# Antibody substitutions against gluconate 5-dehydrogenase

The target, gluconate 5-dehydrogenase from Pseudomonadota: MSALFDLTGKTALVTGSARGLGFAYAEGLAAAGARVILNDIRETLLAESVDALASKGYSAHGAAFDVTSEEAIEKAFAELDAQDIHVDILINNAGIQYRKPMVELELEKLAKSD

The starting Fv, its heavy (HC) and light (LC) chains each numbered sequentially: VH: EVQLQESGPSLVKPSQTLSLTCSVTGDSVSSREWSWIRKFPGNKLEYMGYIDNEGNTLYHPSLKSRISITRDTSKNQYYLQLNSVTTEDTATYYCASPWSLVWGAGTTVTVSS VL: DIVLTQSPATLSVTPGDSVSLSCRASQSVGINLHWYQQKSHESPRLLIKYTLLLNSGIPSRFSGSGSGTDFTLSINSVETEDFGMYFCQQIFTPLQTFGGGTKLEIK

This is the structural model for those sequences.
Amino acid sequence: MSALFDLTGKTALVTGSARGLGFAYAEGLAAAGARVILNDIRETLLAESVDALASKGYSAHGAAFDVTSEEAIEKAFAELDAQDIHVDILINNAGIQYRKPMVELELEKLAKSD
Amino acid sequence: EVQLQESGPSLVKPSQTLSLTCSVTGDSVSSREWSWIRKFPGNKLEYMGYIDNEGNTLYHPSLKSRISITRDTSKNQYYLQLNSVTTEDTATYYCASPWSLVWGAGTTVTVSS
Amino acid sequence: DIVLTQSPATLSVTPGDSVSLSCRASQSVGINLHWYQQKSHESPRLLIKYTLLLNSGIPSRFSGSGSGTDFTLSINSVETEDFGMYFCQQIFTPLQTFGGGTKLEIK
Repeated sequence: MSALFDLTGKTALVTGSARGLGFAYAEGLAAAGARVILNDIRETLLAESVDALASKGYSAHGAAFDVTSEEAIEKAFAELDAQDIHVDILINNAGIQYRKPMVELELEKLAKSD
Repeated sequence: EVQLQESGPSLVKPSQTLSLTCSVTGDSVSSREWSWIRKFPGNKLEYMGYIDNEGNTLYHPSLKSRISITRDTSKNQYYLQLNSVTTEDTATYYCASPWSLVWGAGTTVTVSS
Repeated sequence: DIVLTQSPATLSVTPGDSVSLSCRASQSVGINLHWYQQKSHESPRLLIKYTLLLNSGIPSRFSGSGSGTDFTLSINSVETEDFGMYFCQQIFTPLQTFGGGTKLEIK
């Protein structure tokens, strides 16, 4: 990827990212140099998606928590904070019916390629 | 497919520097994180550290004063240097691809007078 | 650092027995845990990726389960080639760590 779209040193969390559009977002961010944390409550699918990105040499990890549960979200972020992992980019991709952006990032910056 | 091959001396004297080479095929040493791992005679494994695509390194805290991981992109190799070795550094040394998905065959290094 | 504690340290069984090996993390690692087998004089053999995924070429009698802090490697009907050392490894943090191992030996 060109130096114009470089996310090296950034950590991104993409909710609902084991399949579909969320996975495509996660792969794009990883190809731009970001550490990506994939999320899905379906643990086997999550493991497969993390393995797919890691096999390409990308920095990818899995976090299996329910984004509709405030308690699960708080626990997941506390676990990341305990390891000094600070999410710089949050893509809230977990389904249209949830339309509750946690922090909506400027997606046009991510879509600006080459 | 990615393959890794360790090379270097099998015997090093105490107080000397251990130097090992990892030759990488099937991928570029400059495009991903590449690591060194060692296994002690008692079967304990230790993740020693890595070098990333920008040349930045991360090292195990117990090794920070003695370890250096470097690379040569023209040879597609990366290197381990461990200074001031003692007999406690006797181990089998492995190079590994990102996230330890692929390992080299390993090279056994004995530190002895 | 995330400490991985494996138990038992040694497990003695007869071929045909089914066994479970435990790995516990001092902090949650999610699904970011690998299992390895290592026989004498061999490189570690990756068995299970990301807690759940059987690696290519590994017999289906091996399986993994767990998440967060508690993980299990199961072997259904142990075969004679299964004796050796088993390690877990967390890959959640950049400074990765290994468990101390479980020796699976013939009774």

All structures and binding effects here come from prediction, not laboratory testing.

## Asparagine in place of LC Leu53, tyrosine in place of LC Phe92

LC Leu53 rests on the target's Ala47, Glu48 and Asp51, and LC Phe92 on its His61, Leu80, Gln83 and Ile85. How does predicted binding shift, if at all?

Result: Sharply downward. No reliable pose emerges. Both substitutions add polarity to packing sites, but their effects cannot be separated.

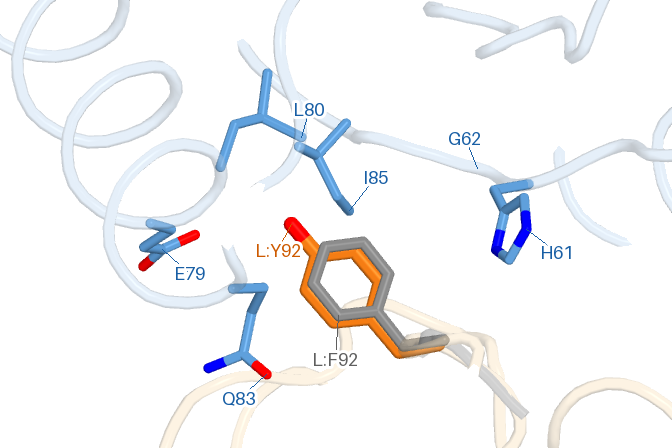
Tyrosine (orange) in place of LC Phe92 (gray), with target His61, Leu80, Gln83 and Ile85 (blue). Throughout, dashed lines are the polar contacts of just the one model drawn; the discussion ignores those that don't recur across predictions.

## Lysine in place of LC Asn32

LC Asn32 touches target His61 and hydrogen-bonds to the Gly62 backbone. Is predicted binding up, down or flat?

Result: Far down, with no dependable pose. A long, charged lysine probably cannot reproduce the short amide's fit.

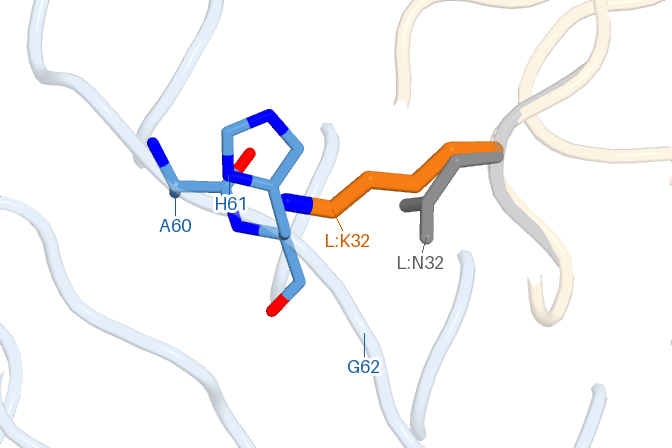
Lysine in place of LC Asn32, overlaid on the incumbent's pose beside target His61 and Gly62.

## Valine in place of HC Leu101, arginine in place of LC Tyr50

HC Leu101 touches target Ala54, while LC Tyr50 lies against target Ala47, Val50 and Asp51. Is this mutant predicted to outperform the incumbent?

Result: No, it badly underperforms, and its placement is uncertain. Either the shorter valine or a charge on this partly nonpolar helix could be responsible.

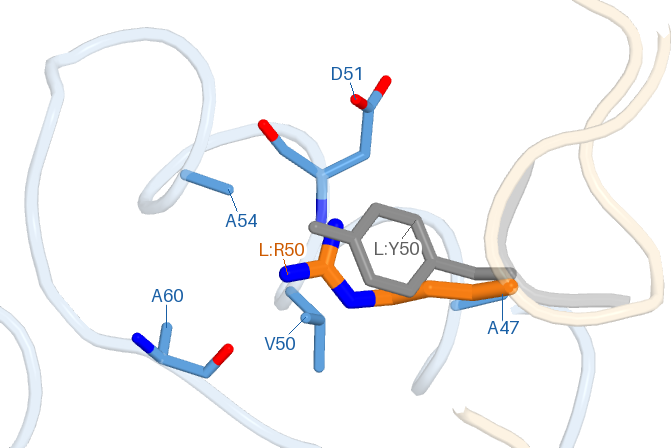
Arginine in place of LC Tyr50, overlaid on the incumbent's pose beside target Ala47, Val50 and Asp51.

## Methionine in place of HC Glu33

HC Glu33, in CDR-H1, makes no lasting target contact. Is the mutant a poorer predicted binder?

Result: No, a better one, and it becomes the incumbent. Methionine makes no lasting contact either, so any effect is presumably indirect. Elsewhere, LC Ser28 and LC Ile31 gain backbone hydrogen bonds to the target, while some other contacts lapse.

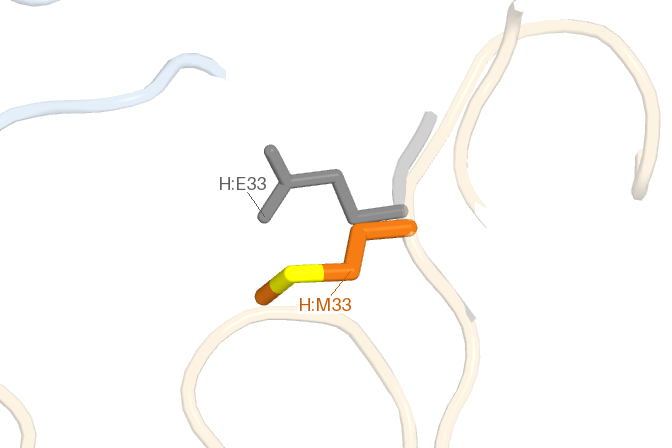
Methionine in place of HC Glu33, with no target residue close enough to draw.

## Asparagine in place of LC Ile31

LC Ile31 nestles against target Leu46, Ala47 and Gly62. Should we expect improvement?

Result: No, expect a steep decline. Asparagine hydrogen-bonds to the Gly62 backbone but leaves Leu46 and Ala47, suggesting that this spot needs nonpolar packing.

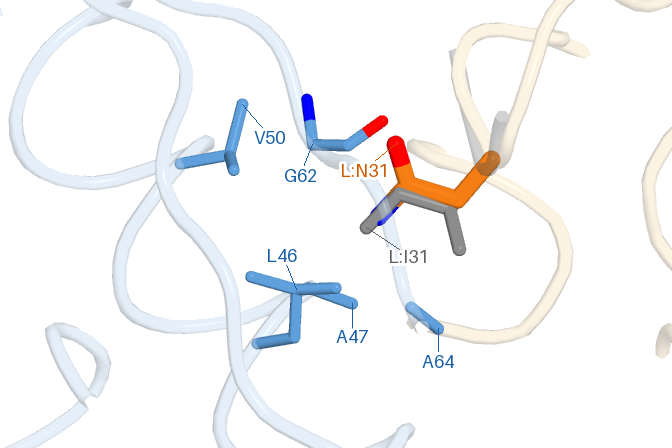
Asparagine in place of LC Ile31, with target Leu46, Ala47 and Gly62.

## Glycine in place of HC Arg32

HC Arg32 hydrogen-bonds to the target's Lys56 backbone and leans on its Gly57. Which way, if any, does predicted binding move?

Result: Downward. Glycine only grazes Gly57, and losing the hydrogen bond at this helix end is the likely cost.

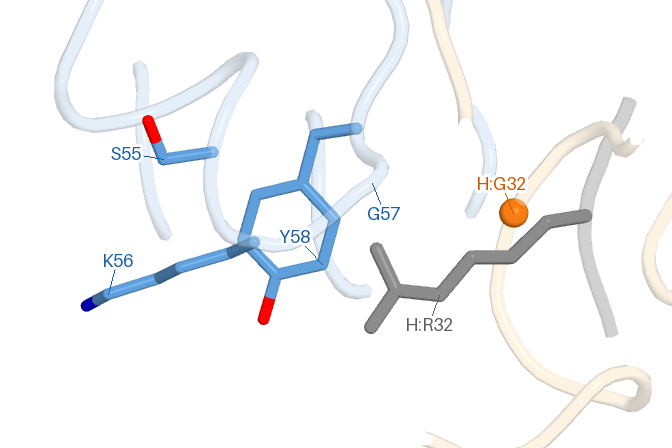
Glycine in place of HC Arg32, with target Lys56 and Gly57.

## Glycine in place of LC Leu53

LC Leu53 covers target Ala47, Glu48 and Asp51. Up, down or flat for predicted binding?

Result: Far down, without a trustworthy pose. Glycine removes the side chain and adds flexibility, which may unsettle CDR-L2.

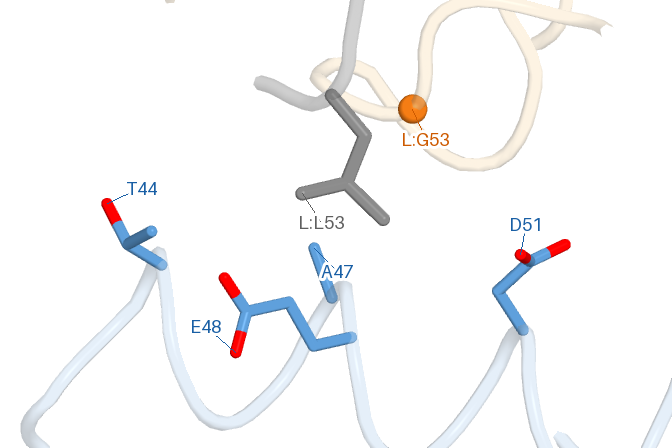
Glycine in place of LC Leu53, with target Ala47, Glu48 and Asp51.

## Aspartate in place of LC Ser28, valine in place of LC Ile31

LC Ser28 hydrogen-bonds to target Glu79 and Gln83; LC Ile31 meets target Leu46, Ala47 and Gly62. Does this mutant beat the incumbent in predicted binding?

Result: No, it underperforms. Aspartate brings negative charge close to Glu79, and valine reaches only Gly62. Either could hurt.

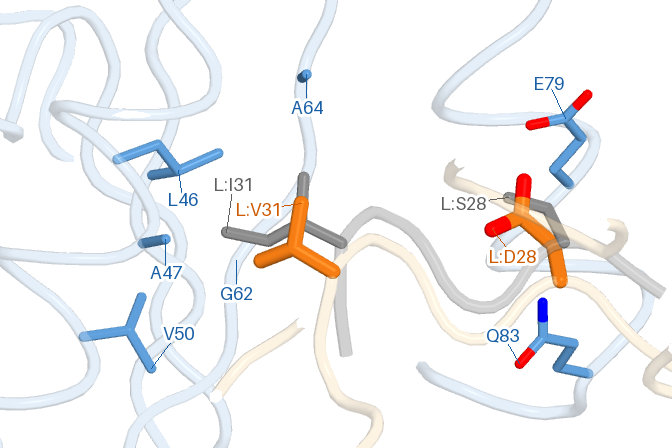
Aspartate in place of LC Ser28 and valine in place of LC Ile31, with target Leu46, Gly62 and Glu79.

## Leucine in place of LC Phe92

LC Phe92 now lies against target His61, Gln83 and Ile85, its backbone bonded to target Arg35. Is the mutant predicted to bind more poorly?

Result: Yes, more poorly. Leucine's backbone bonds to Arg35 and His61, but it packs only against Ile85, apparently too small to replace the ring.

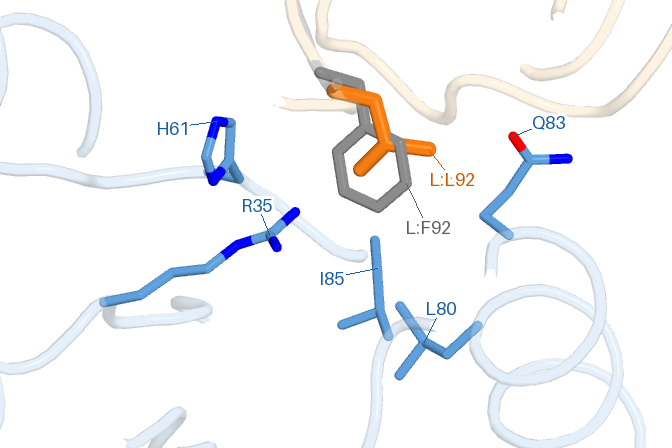
Leucine in place of LC Phe92, with target Arg35, His61, Gln83 and Ile85.

## Arginine in place of HC Glu54, tyrosine in place of LC Gly30

HC Glu54 merely brushes target Thr8, as LC Gly30 does target Gly62. Should we expect a better binder?

Result: Yes, improvement is expected, and both substitutions carry forward. Arginine settles against Thr8. Tyrosine packs against target Ala63 and Glu79, hydrogen-bonding to Glu79 and the Ala76 backbone. Both plausibly fill unused space, though neither is tested alone.

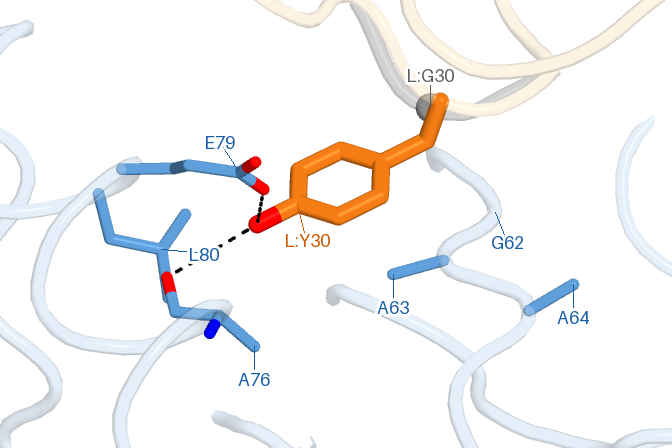
Tyrosine in place of LC Gly30, with target Ala63, Ala76 and Glu79.

## Methionine in place of LC Lys49, arginine in place of LC Tyr50

LC Lys49 forms a salt bridge with target Asp51; LC Tyr50 spans target Ala47, Val50, Asp51 and Ala54. How does predicted binding shift?

Result: Sharply downward. Methionine touches Asp51 but cannot pair with its charge. Arginine bonds to the target's Ala60 backbone yet abandons Asp51 and Ala54. Both mutants carrying this arginine fare badly, although neither isolates it.

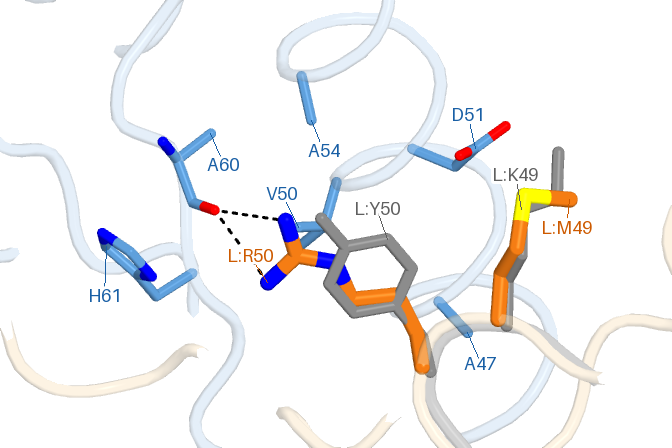
Methionine in place of LC Lys49 and arginine in place of LC Tyr50, with target Val50, Asp51 and Ala60.

## Leucine in place of LC Tyr30

LC Tyr30 touches target Ala63 and hydrogen-bonds to target Ala76 and Glu79. Is predicted binding up, down or flat?

Result: Flat, so the incumbent stays. Leucine packs against target Gly62, Ala63 and Glu79, suggesting that tyrosine's hydrogen bonds are dispensable if the space stays filled.

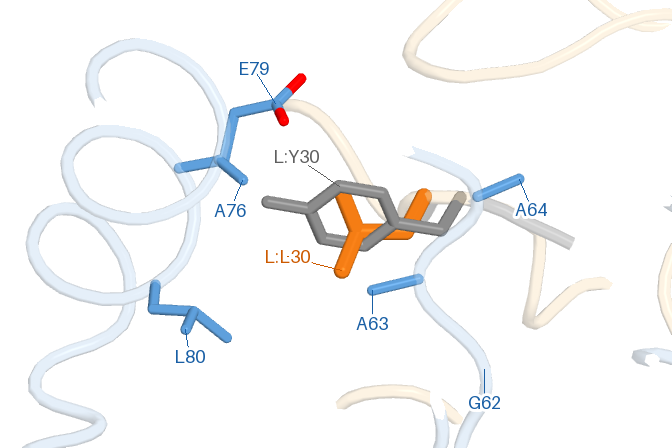
Leucine in place of LC Tyr30, with target Gly62, Ala63 and Glu79.

## Threonine in place of LC Phe92

In this incumbent, LC Phe92 contacts target His61, Leu80, Gln83 and Ile85. Is the mutant predicted to outperform it?

Result: No, it underperforms. Only the backbone bond to target Arg35 survives, probably because threonine is too short to reach the patch.

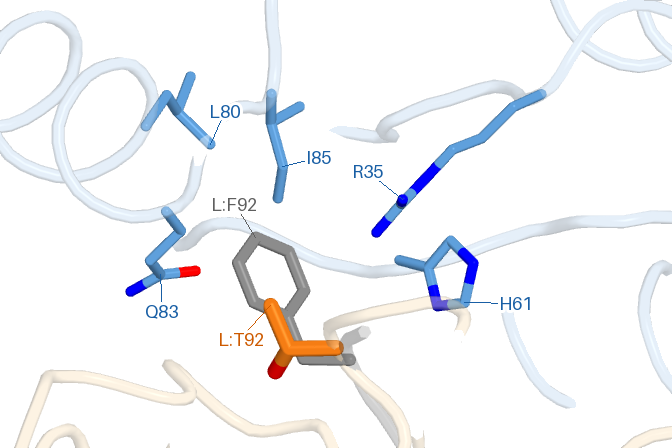
Threonine in place of LC Phe92, with target Arg35, His61, Leu80 and Ile85.

## Proline in place of LC Leu53

LC Leu53 sits on target Ala47, Glu48 and Asp51. Is this mutant a poorer predicted binder?

Result: No, an equivalent one, and the incumbent remains. Proline makes no persistent contact, but LC Leu52 picks up Ala47, and LC Leu54 takes Glu48 and Asp51. The neighbors seem to compensate, perhaps helped by a rigidity that glycine lacks.

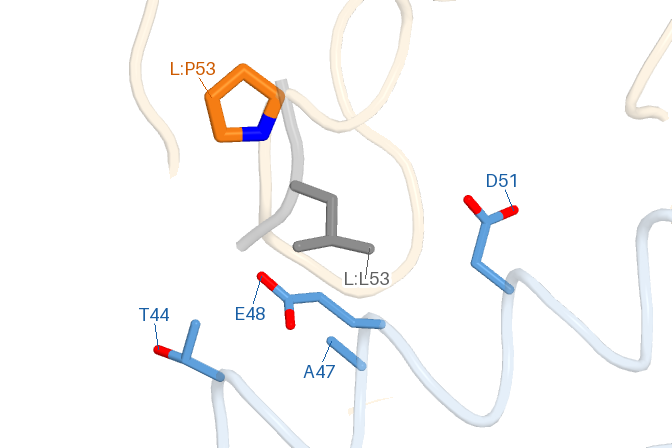
Proline in place of LC Leu53, with target Ala47, Glu48 and Asp51.

## Phenylalanine in place of LC Tyr50, asparagine in place of LC Leu53

LC Tyr50 and LC Leu53 together cover the target helix from Ala47 to Ala54. Should we expect improvement?

Result: No, expect no meaningful change, so neither is kept. Phenylalanine preserves the ring's contacts; asparagine retains Ala47 and Glu48 and hydrogen-bonds to Asp51. This tolerance casts suspicion on LC Tyr92 in the first mutant, though the background differs.

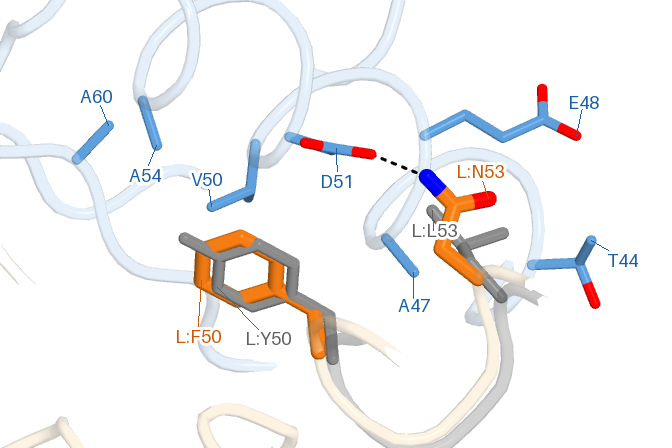
Phenylalanine in place of LC Tyr50 and asparagine in place of LC Leu53, with target Ala47, Val50 and Asp51.

## Valine in place of LC Tyr30

LC Tyr30 stretches from target Ala63 to Ala76 and Glu79. What happens to predicted binding?

Result: It falls steeply. Valine touches target Gly62 and Ala63 but, unlike leucine, misses Glu79, so reach probably matters.

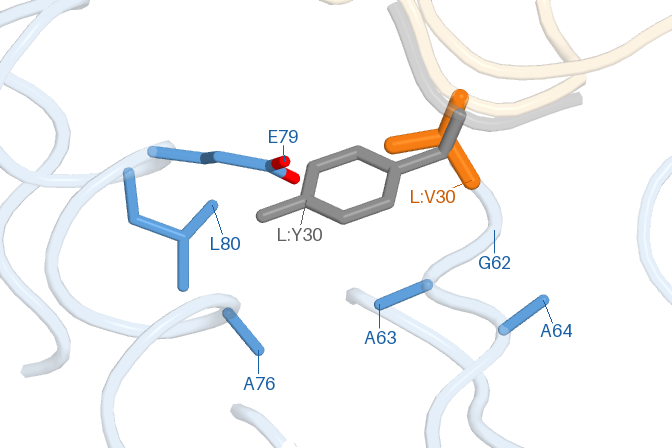
Valine in place of LC Tyr30, with target Gly62, Ala63 and Glu79.

## Glycine in place of LC Phe92

LC Phe92 fills the space among target His61, Leu80, Gln83 and Ile85. Up, down or flat for predicted binding?

Result: Down. Glycine's backbone bonds to target Arg35 and His61, but all packing disappears, again pointing to the ring's value.

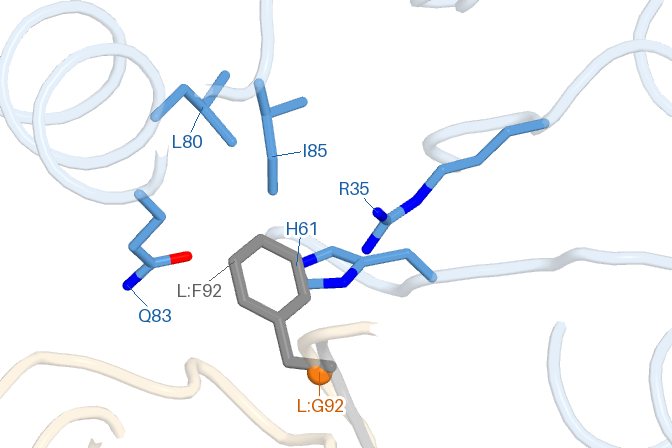
Glycine in place of LC Phe92, with target Arg35, His61, Leu80 and Ile85.

## Asparagine in place of HC Trp99

HC Trp99 lies on target Ser59 and His61 and hydrogen-bonds to the Tyr58 backbone. Is the mutant predicted to outperform the incumbent?

Result: Yes, and it becomes the incumbent. Asparagine keeps the hydrogen bond and packs against target Ala54 instead. HC Asp52, LC Tyr50 and LC Ser67 gain contacts, while LC Tyr30 loses its bond to target Ala76. The smaller side chain may let the surfaces settle together.

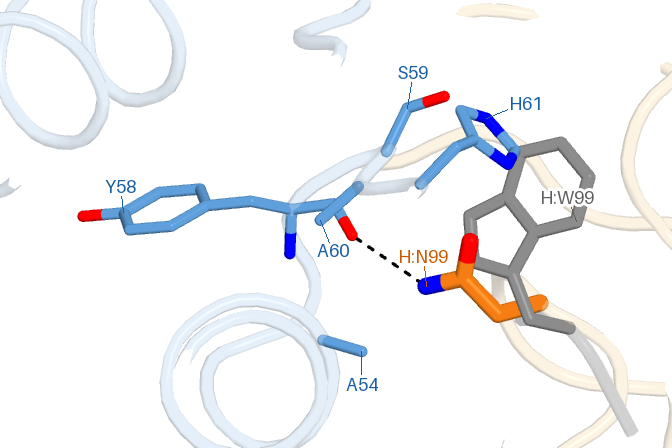
Asparagine in place of HC Trp99, with target Ala54, Tyr58, Ser59 and His61.

## What the predictions favor

The best design carries HC Met33, HC Arg54, HC Asn99 and LC Tyr30, and is predicted to bind far better than the start: VH: EVQLQESGPSLVKPSQTLSLTCSVTGDSVSSRMWSWIRKFPGNKLEYMGYIDNRGNTLYHPSLKSRISITRDTSKNQYYLQLNSVTTEDTATYYCASPNSLVWGAGTTVTVSS VL: DIVLTQSPATLSVTPGDSVSLSCRASQSVYINLHWYQQKSHESPRLLIKYTLLLNSGIPSRFSGSGSGTDFTLSINSVETEDFGMYFCQQIFTPLQTFGGGTKLEIK

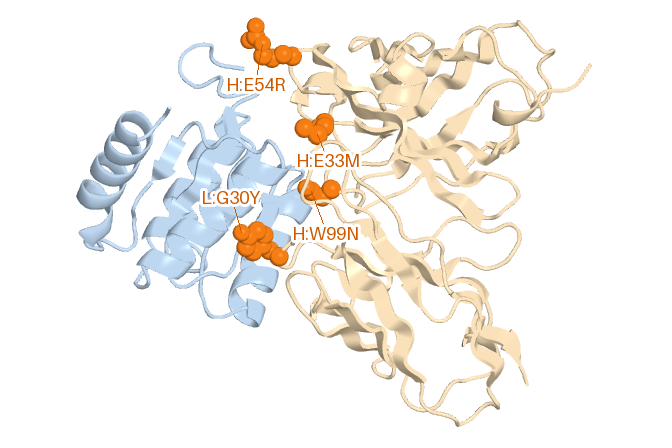
The final complex, target pale blue and binder pale orange, with substituted side chains as orange spheres.

The light chain carries most of the modelled interface. Along the target's Leu46 to Ala54 helix, the predictions favor isoleucine at LC 31, an aromatic ring at LC 50 and, less certainly, lysine at LC 49 opposite Asp51. They also favor asparagine at LC 32 against target Gly62, phenylalanine at LC 92 over target His61 and Ile85, and a side chain at LC 30 long enough to reach target Glu79.

On the heavy chain, they favor arginine at 32 and asparagine at 99, both bonding to target backbone, and methionine at 33, for reasons the contacts leave unclear. HC Arg54 ends up in a salt bridge with target Asp6.

The predictions discourage glycine at the otherwise tolerant LC 53, asparagine at LC 31, lysine at LC 32 and smaller residues at LC 92. Arginine at LC 50 and aspartate at LC 28 are also suspect, though tested only in pairs.